A minibinder for dynein axonemal assembly factor 1

Our starting design is an 80-residue helical minibinder that lays its first two helices across the strands and adjoining loops of its target, dynein axonemal assembly factor 1. All structures and outcomes here are computed, and none has been checked by experiment.

Target sequence: RMTKKFLRDHCKQLKLYQTPYLNDTLYLHYKGFLRIENLEEYTGLRCLWLECNGLQQIENLENQTELRCLFLQQNLIHKIENLKPLQKLDSLNLSNNYIQTIENLSCLPALNTLQLSHNRVQTLQDIEHLKECGSISVLDLSHNRLDNPNILTVLELMPNLRVLNLMGNELIKKISNYRKVLTIRLKQLTYLDDRPVFPKDRACAEAWAKGGREAEKEEREKWETRERRKIQDSIDALTAIRRRAEERKRLKEMKEGGRPSNT

Starting design: DDEELRRARNEYFEAYLLVRDFFFKYPDDERASYLFWFLNRAQRFLDRGDDERFLRAARSFLSLFLFLFNDFRRRVRRRR

Folding the sequences together gives this model.
Amino acid sequence: RMTKKFLRDHCKQLKLYQTPYLNDTLYLHYKGFLRIENLEEYTGLRCLWLECNGLQQIENLENQTELRCLFLQQNLIHKIENLKPLQKLDSLNLSNNYIQTIENLSCLPALNTLQLSHNRVQTLQDIEHLKECGSISVLDLSHNRLDNPNILTVLELMPNLRVLNLMGNELIKKISNYRKVLTIRLKQLTYLDDRPVFPKDRACAEAWAKGGREAEKEEREKWETRERRKIQDSIDALTAIRRRAEERKRLKEMKEGGRPSNT
Amino acid sequence: DDEELRRARNEYFEAYLLVRDFFFKYPDDERASYLFWFLNRAQRFLDRGDDERFLRAARSFLSLFLFLFNDFRRRVRRRR
Repeated sequence: RMTKKFLRDHCKQLKLYQTPYLNDTLYLHYKGFLRIENLEEYTGLRCLWLECNGLQQIENLENQTELRCLFLQQNLIHKIENLKPLQKLDSLNLSNNYIQTIENLSCLPALNTLQLSHNRVQTLQDIEHLKECGSISVLDLSHNRLDNPNILTVLELMPNLRVLNLMGNELIKKISNYRKVLTIRLKQLTYLDDRPVFPKDRACAEAWAKGGREAEKEEREKWETRERRKIQDSIDALTAIRRRAEERKRLKEMKEGGRPSNT
Repeated sequence: DDEELRRARNEYFEAYLLVRDFFFKYPDDERASYLFWFLNRAQRFLDRGDDERFLRAARSFLSLFLFLFNDFRRRVRRRR
């Protein structure tokens, strides 16, 4: 139970501050809590670890106005709610819960990172709220129930979306050339699923969109030729540096009568 | 041991904020992208409550991060 006594004893045991508002981080994970409660005096928290409990509702965080990160993964939460007081919240982890609808997040002006892996998000309507969440740049929707390729129409309207994870959703099987299509449609994307989207990858995808696999192959060969040239130039530069060092050493030995300064 | 895991959580998240902001500022930098990949690997263990694997992944990331930062700083100083 998250009692006032528990919280004070916990802070004492972890050598945190006995004065509640002085603590900037609380570690309340793996405690079997059923409810968030009795945090009213912990007003200075910047980070709160609440993962792996039995929490059923996001509640009782009205006084955590300094909070920057909130870890709620692996709980029993069904609804995103009651987060409006957290105006400084940057990172929210709700992975491994029972959330179906993305909602009530547009009121968070600083929210950059939203992790919702292993939830129940499925329909276009379930994610439409994301187009109102202009600050989100990192979005993890892996292992949900997304099966309609039209969700891309919502994702492409997110103005700052740079990192996206959709692994483990059925919609991937319904999109031919999945990585290329997402790279082309999500123009700001720099990381997709488990891999970055490098400038070479984007250039090749854009060439493919214009001229098919032949244009893609030509573009890839151009990049590989540039890469080989850069490597050779670096080898040549290192070789030249080594030769000059050897030449200077020989010249010093000649001036000093051929007696090197050996160690 | 519990103190080591708490420290790893803090260090991981502070590093996440720094690398994320660096990656957003320099999206063409392959080293920033690979650092971000290592962070995402540790994040998966954190998401599923695997503290042992999270600790190992976070240590590996922090070692790589410090190495890349120190190497870059040495090169910049020597160019003067």

The binder's first helix runs from target Tyr27 and Glu51, past Asp90, to Val138 and Arg162. Its second returns from target Phe198 and Tyr191 toward Gln115, and the third begins beside target Tyr30. We compare each design with the baseline, the best so far.

What is the expected effect on binding of Phe24 to Leu, near the end of the first helix?

Prediction: Binding is expected to improve. Leucine keeps the ring's contacts with target Ser137, Val138 and Arg162, though a backbone hydrogen bond to Arg162 goes. Binder Phe23 now reaches target Val163, so the smaller side chain may let the helix settle more closely. This becomes the baseline.

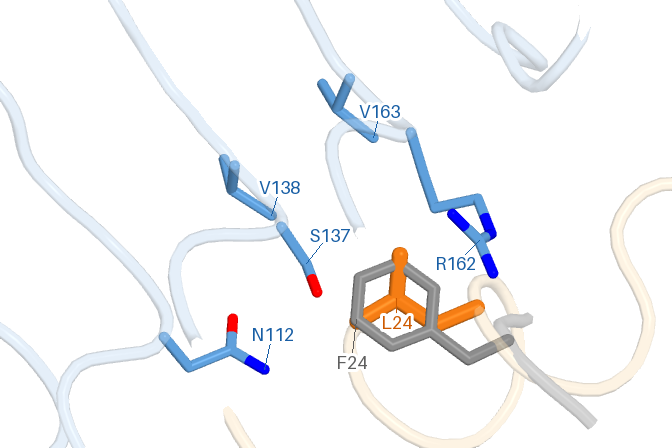
Phe24 to Leu beside target Ser137, Val138 and Arg162, with the old side chain gray, the new one orange and target residues blue. In every panel, a dashed line is a polar contact in that particular model; a bond that most other predictions lack is treated as absent in the text.

Does a design with Arg9 to Gln, Phe23 to Tyr, Leu24 to Tyr and Asp28 to Ser bind better than the baseline?

Prediction: No, modelled binding declines sharply, and no reliable pose emerges. Glutamine cannot keep the salt bridge to target Glu51, and the tyrosines bring hydroxyls to largely nonpolar contacts around target Val138 and Val163. Either could matter, but the substitutions cannot be judged separately.

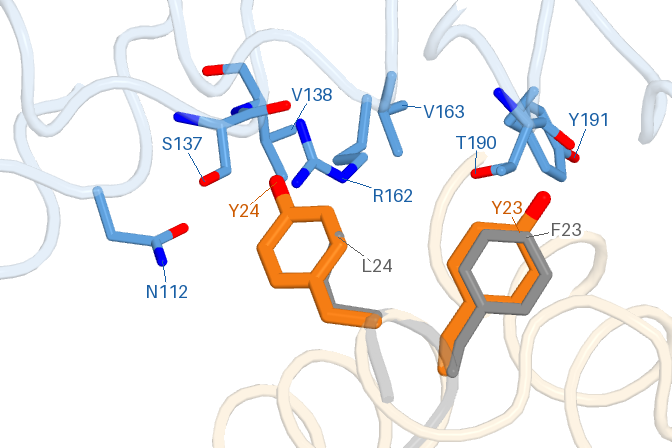
Leu24 to Tyr and Phe23 to Tyr, overlaid on the baseline pose near target Val138, Val163 and Tyr191.

Are Asn10 to Gly, Phe23 to Val, Asp28 to Tyr and Gly49 to Leu together likely to strengthen binding?

Prediction: No, they probably weaken it. Gly10 gives up the hydrogen bond to target Tyr27, and Val23 keeps target Tyr191 but loses Val163 and Thr190. In the binder's loops, Tyr28 still touches target Pro199, while Leu49 loses glycine's backbone hydrogen bond to target Tyr30. The cost may be shared among these losses.

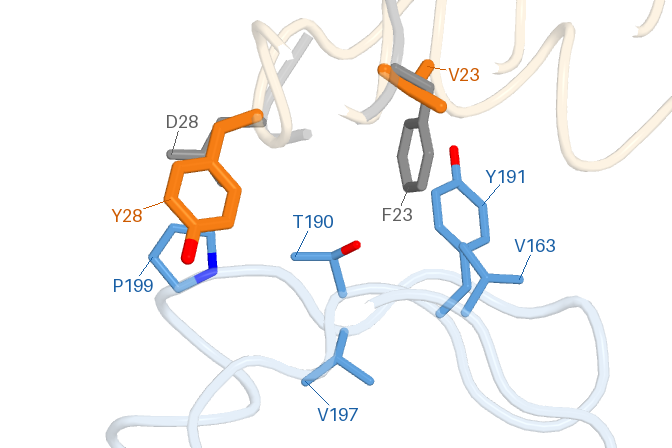
Phe23 to Val and Asp28 to Tyr near target Thr190, Tyr191 and Pro199.

Is there any binding benefit from Glu30 to Trp, early in the second helix?

Prediction: None, it is a predicted liability. Glutamate lies against target Phe198, whereas tryptophan finds no lasting contact. Two aromatic rings pair well only when geometry allows, and here it apparently does not.

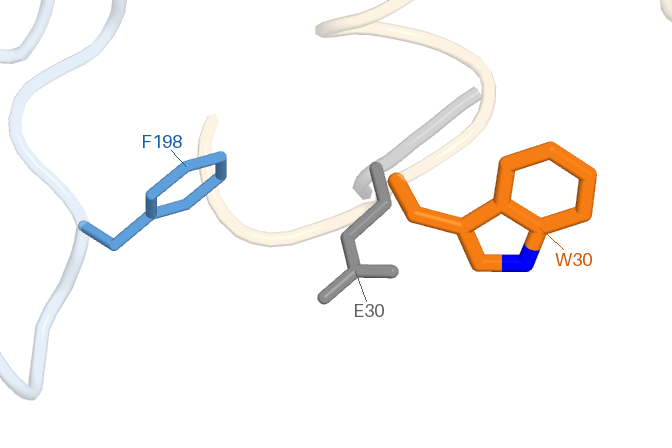
Glu30 to Trp beside target Phe198.

What should we expect from Leu24 to Phe with Trp37 to Phe?

Prediction: Binding is expected to fall steeply, with no dependable pose. Phe24 merely restores the starting residue, which supported an interface, so suspicion falls on position 37. Tryptophan there rests on target Tyr191 and hydrogen bonds to the backbone of Asp194. Phenylalanine is smaller and lacks the ring NH for such a bond.

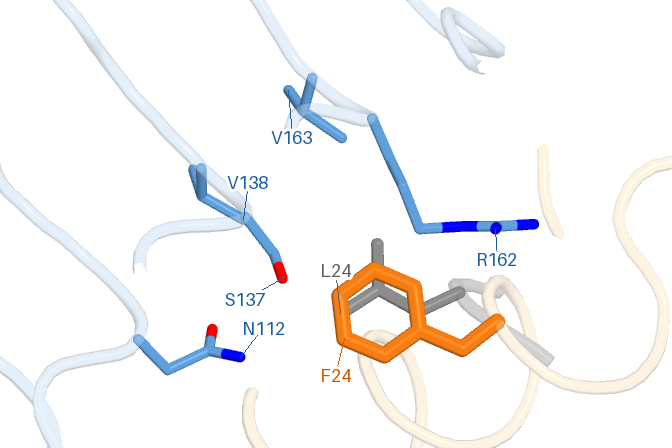
Leu24 to Phe beside target Ser137, Val138 and Arg162.

Compared with the baseline, do Asn10 to Glu and Asp28 to Ile improve binding?

Prediction: No, computed binding drops a long way, and the binder's placement becomes uncertain. Asn10 had hydrogen bonded to target Tyr27, and Asp28 had touched target Pro199. Glutamate may be too long for the first site, or branched isoleucine may strain the binder's loop, but we cannot tell which.

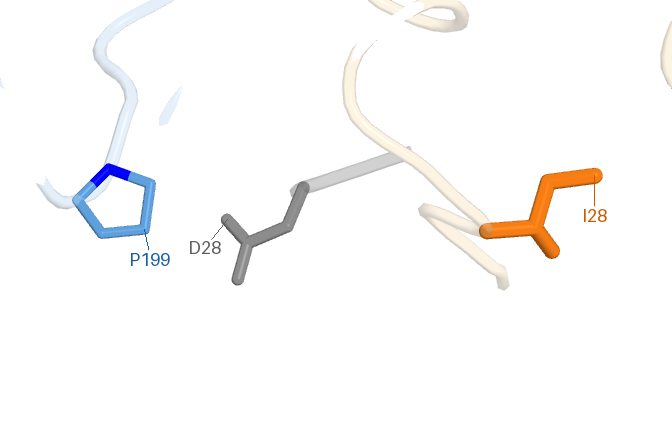
Asp28 to Ile, overlaid on the baseline pose beside target Pro199.

Is the combination of Leu24 to Thr, Ser33 to Arg, Phe36 to Met and Trp37 to Asn likely to strengthen binding?

Prediction: No, it probably weakens it greatly, and no convincing pose remains. The design removes both second-helix rings that meet target Tyr191, puts a long charged side chain by target Pro196 and Phe198, and makes binder position 24 more polar. Together these plausibly dismantle a hydrophobic patch.

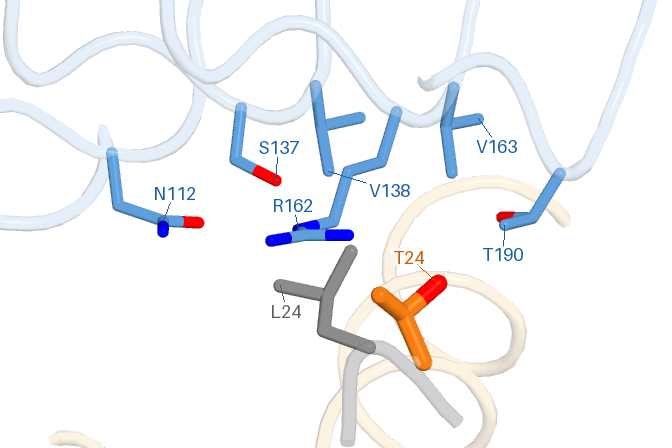
Leu24 to Thr near target Ser137, Val138 and Arg162.

Does binding gain anything from Arg20 to His, in the first helix?

Prediction: No, it is a severe predicted liability, leaving no trustworthy pose. Arginine forms a salt bridge with target Asp90, hydrogen bonds to Thr113 and lies against Asn112 and Val138. Histidine is shorter and mostly uncharged, so it probably cannot do these jobs. Since nothing else changes, this marks Arg20 as an anchor.

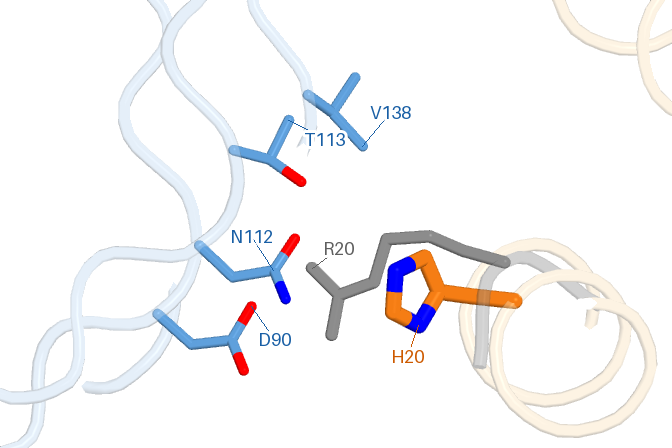
Arg20 to His, overlaid on the baseline pose among target Asp90, Asn112, Thr113 and Val138.

How is Arg9 to Lys, early in the first helix, expected to affect binding?

Prediction: It is expected to enhance binding. Lysine preserves the salt bridge to target Glu51, the hydrogen bond to His29 and the packing against His29 and Trp49. Its slimmer charged tip may fit better, though the contacts do not explain the gain. Lys9 joins the baseline.

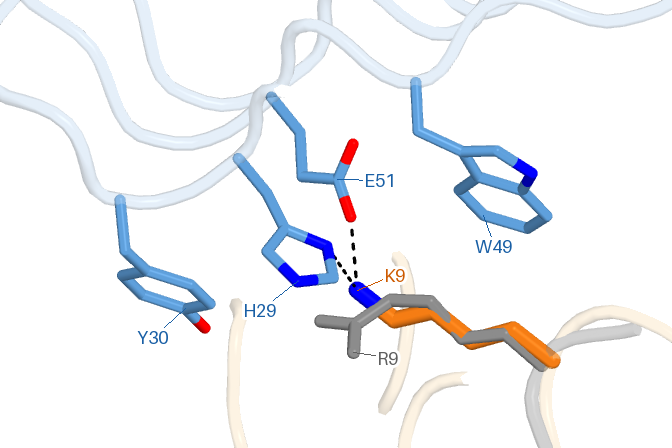
Arg9 to Lys among target His29, Trp49 and Glu51.

Does the version with Ser33 to Ala and Asp51 to Tyr bind better than the baseline?

Prediction: Yes, modelled binding improves. Ala33 keeps serine's contacts with target Pro196 and Phe198, and it suits both a helix and nonpolar neighbours. In the third helix, Tyr51 still lies against target Tyr30 but moves its hydrogen bond from that residue to target Glu51, while shedding a negative charge near that acid. Elsewhere, binder Arg44 gains a salt bridge to target Asp194, and binder Trp37 trades its hydrogen bond there for packing. Either substitution could be responsible, and both carry forward.

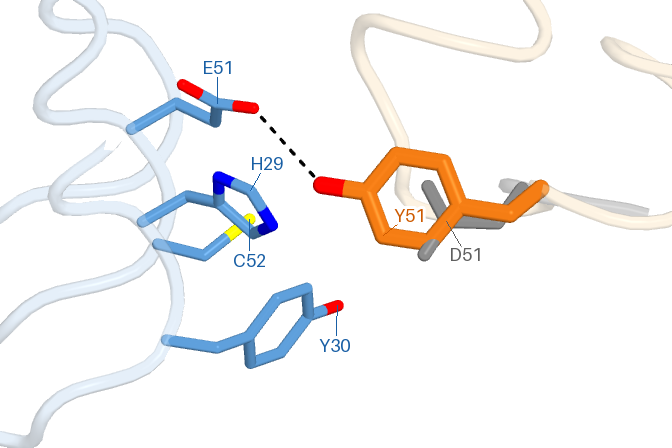
Asp51 to Tyr beside target Tyr30 and Glu51.

Is Asn10 to Asp likely to strengthen binding?

Prediction: No, it is probably neutral. Asparagine only grazes target Tyr27 in this baseline, while aspartate, a good acceptor of similar size, packs against it and forms a hydrogen bond. The cost of stripping water from a charge may offset that bond. The baseline stays.

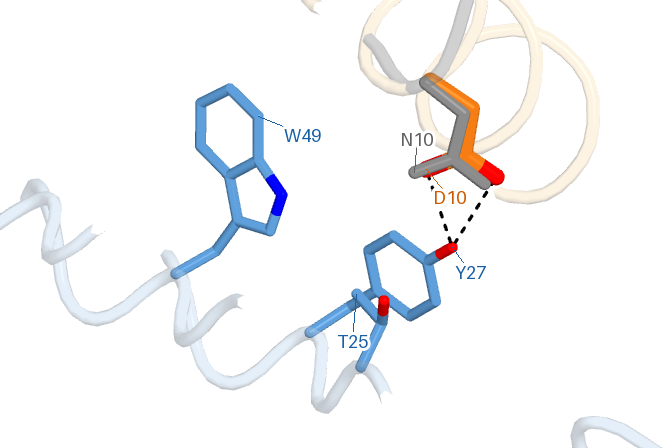
Asn10 to Asp near target Thr25, Tyr27 and Trp49.

Any binding benefit from Gln43 to Arg, in the second helix?

Prediction: Neither benefit nor harm is predicted. Arginine keeps the hydrogen bond to target Gln115 and adds packing there and a salt bridge to Asp140. Binder Tyr51, however, loses contact with target Tyr30, so gains and losses may cancel. We keep Gln43.

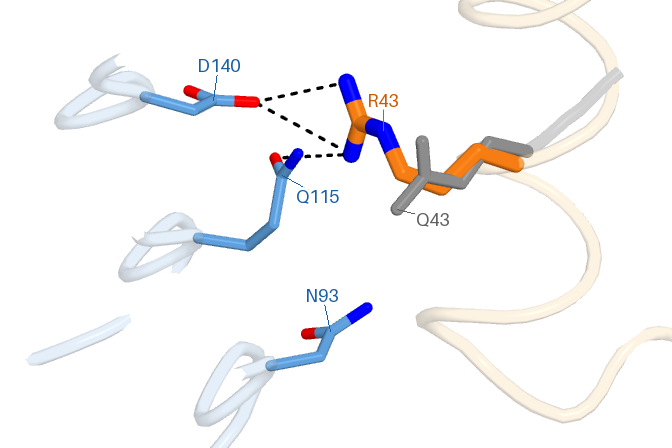
Gln43 to Arg beside target Gln115 and Asp140.

What effect should Phe23 to His have on binding?

Prediction: Essentially none is expected. Histidine retains the packing against target Thr190 and Tyr191 and adds a hydrogen bond to Thr190. A flat ring seems sufficient here, with the new bond perhaps just repaying the lost hydrophobicity. Phe23 stays.

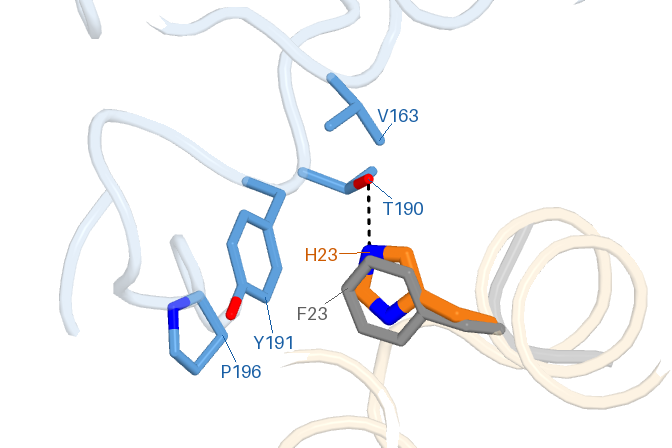
Phe23 to His beside target Thr190 and Tyr191.

Against the baseline, does Asp2 to Glu, at the start of the first helix, improve binding?

Prediction: No, computed binding is on a par. Aspartate only brushes target Leu14 and His29, while the longer glutamate hydrogen bonds to His29. A bond at an exposed helix end may be worth little, and binder Arg48 and Tyr51 lose contacts elsewhere. The baseline is unchanged.

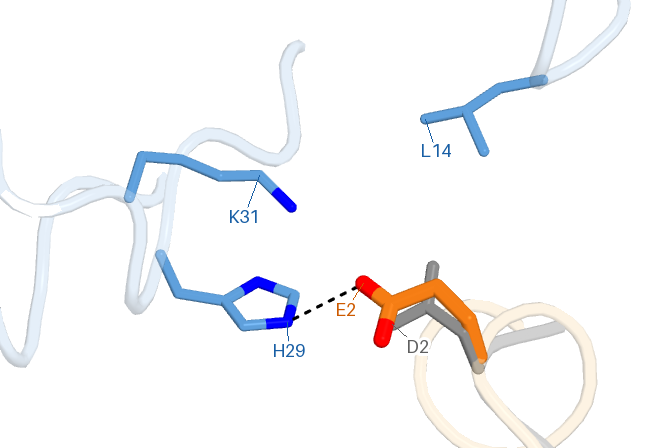
Asp2 to Glu near target Leu14 and His29.

Are Asp2 to Glu, Asn10 to Asp, Phe13 to Val and Arg41 to Lys together likely to strengthen binding?

Prediction: Yes, likely. Glu2 and Asp10 again hydrogen bond to target His29 and Tyr27. Where Phe13 lay against target Cys69, Phe71 and Ser91, the compact Val13 meets Trp49 and Phe71, perhaps seating the first helix better. Neither residue at binder position 41 holds a contact. Since Glu2 and Asp10 were each neutral alone, the gain may come from Val13, Lys41 or the combination. All four are kept.

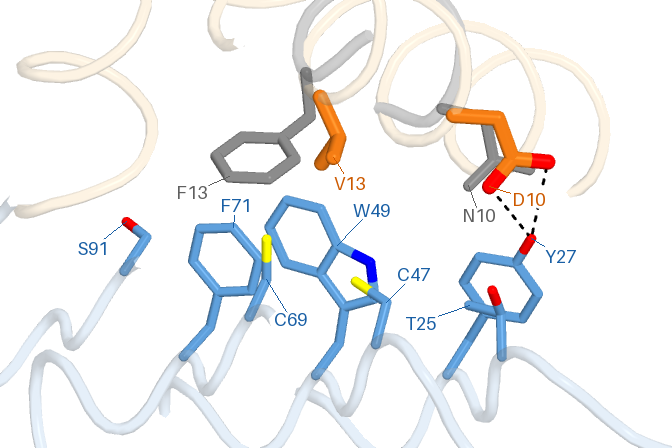
Phe13 to Val and Asn10 to Asp near target Tyr27, Trp49, Cys69 and Phe71.

This last design is the best overall, with a confidently modelled interface and predicted binding far better than the start. Its new residues are Glu2, Lys9, Asp10, Val13, Leu24, Ala33, Lys41 and Tyr51.

Final design: DEEELRRAKDEYVEAYLLVRDFFLKYPDDERAAYLFWFLNKAQRFLDRGDYERFLRAARSFLSLFLFLFNDFRRRVRRRR

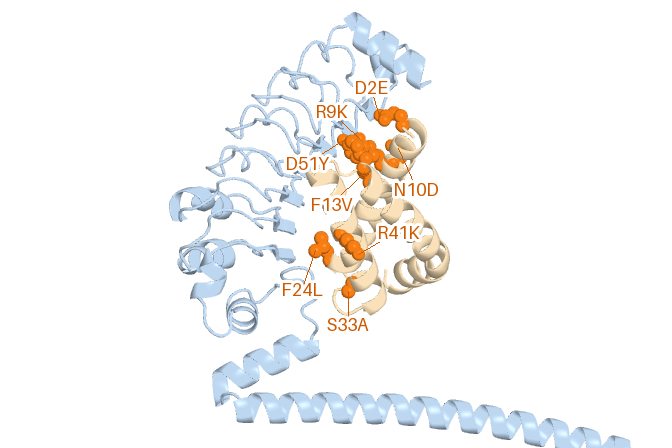
The final complex, with the target pale blue, the binder pale orange and the side chains changed from the start as orange spheres.

So what does this target want? The predictions favor positive charges on the first helix: arginine at 20 for target Asp90, and lysine at 9 for target Glu51. They favor leucine at 24 beside target Ser137 and Arg162, a ring at 23 against target Thr190 and Tyr191, and keeping binder Phe36 and Trp37 by target Tyr191 and Asp194. Small nonpolar residues at 13 and 33, a short polar one at 10 and tyrosine at 51 belong to favored combinations, though their separate shares are unknown.

The predictions argue against histidine at 20, tryptophan at 30 and replacing the aromatic pair on the second helix. Extra polar contacts at binder positions 2, 10, 23 and 43 bring no predicted gain on their own, so a new bond should not be mistaken for a better fit.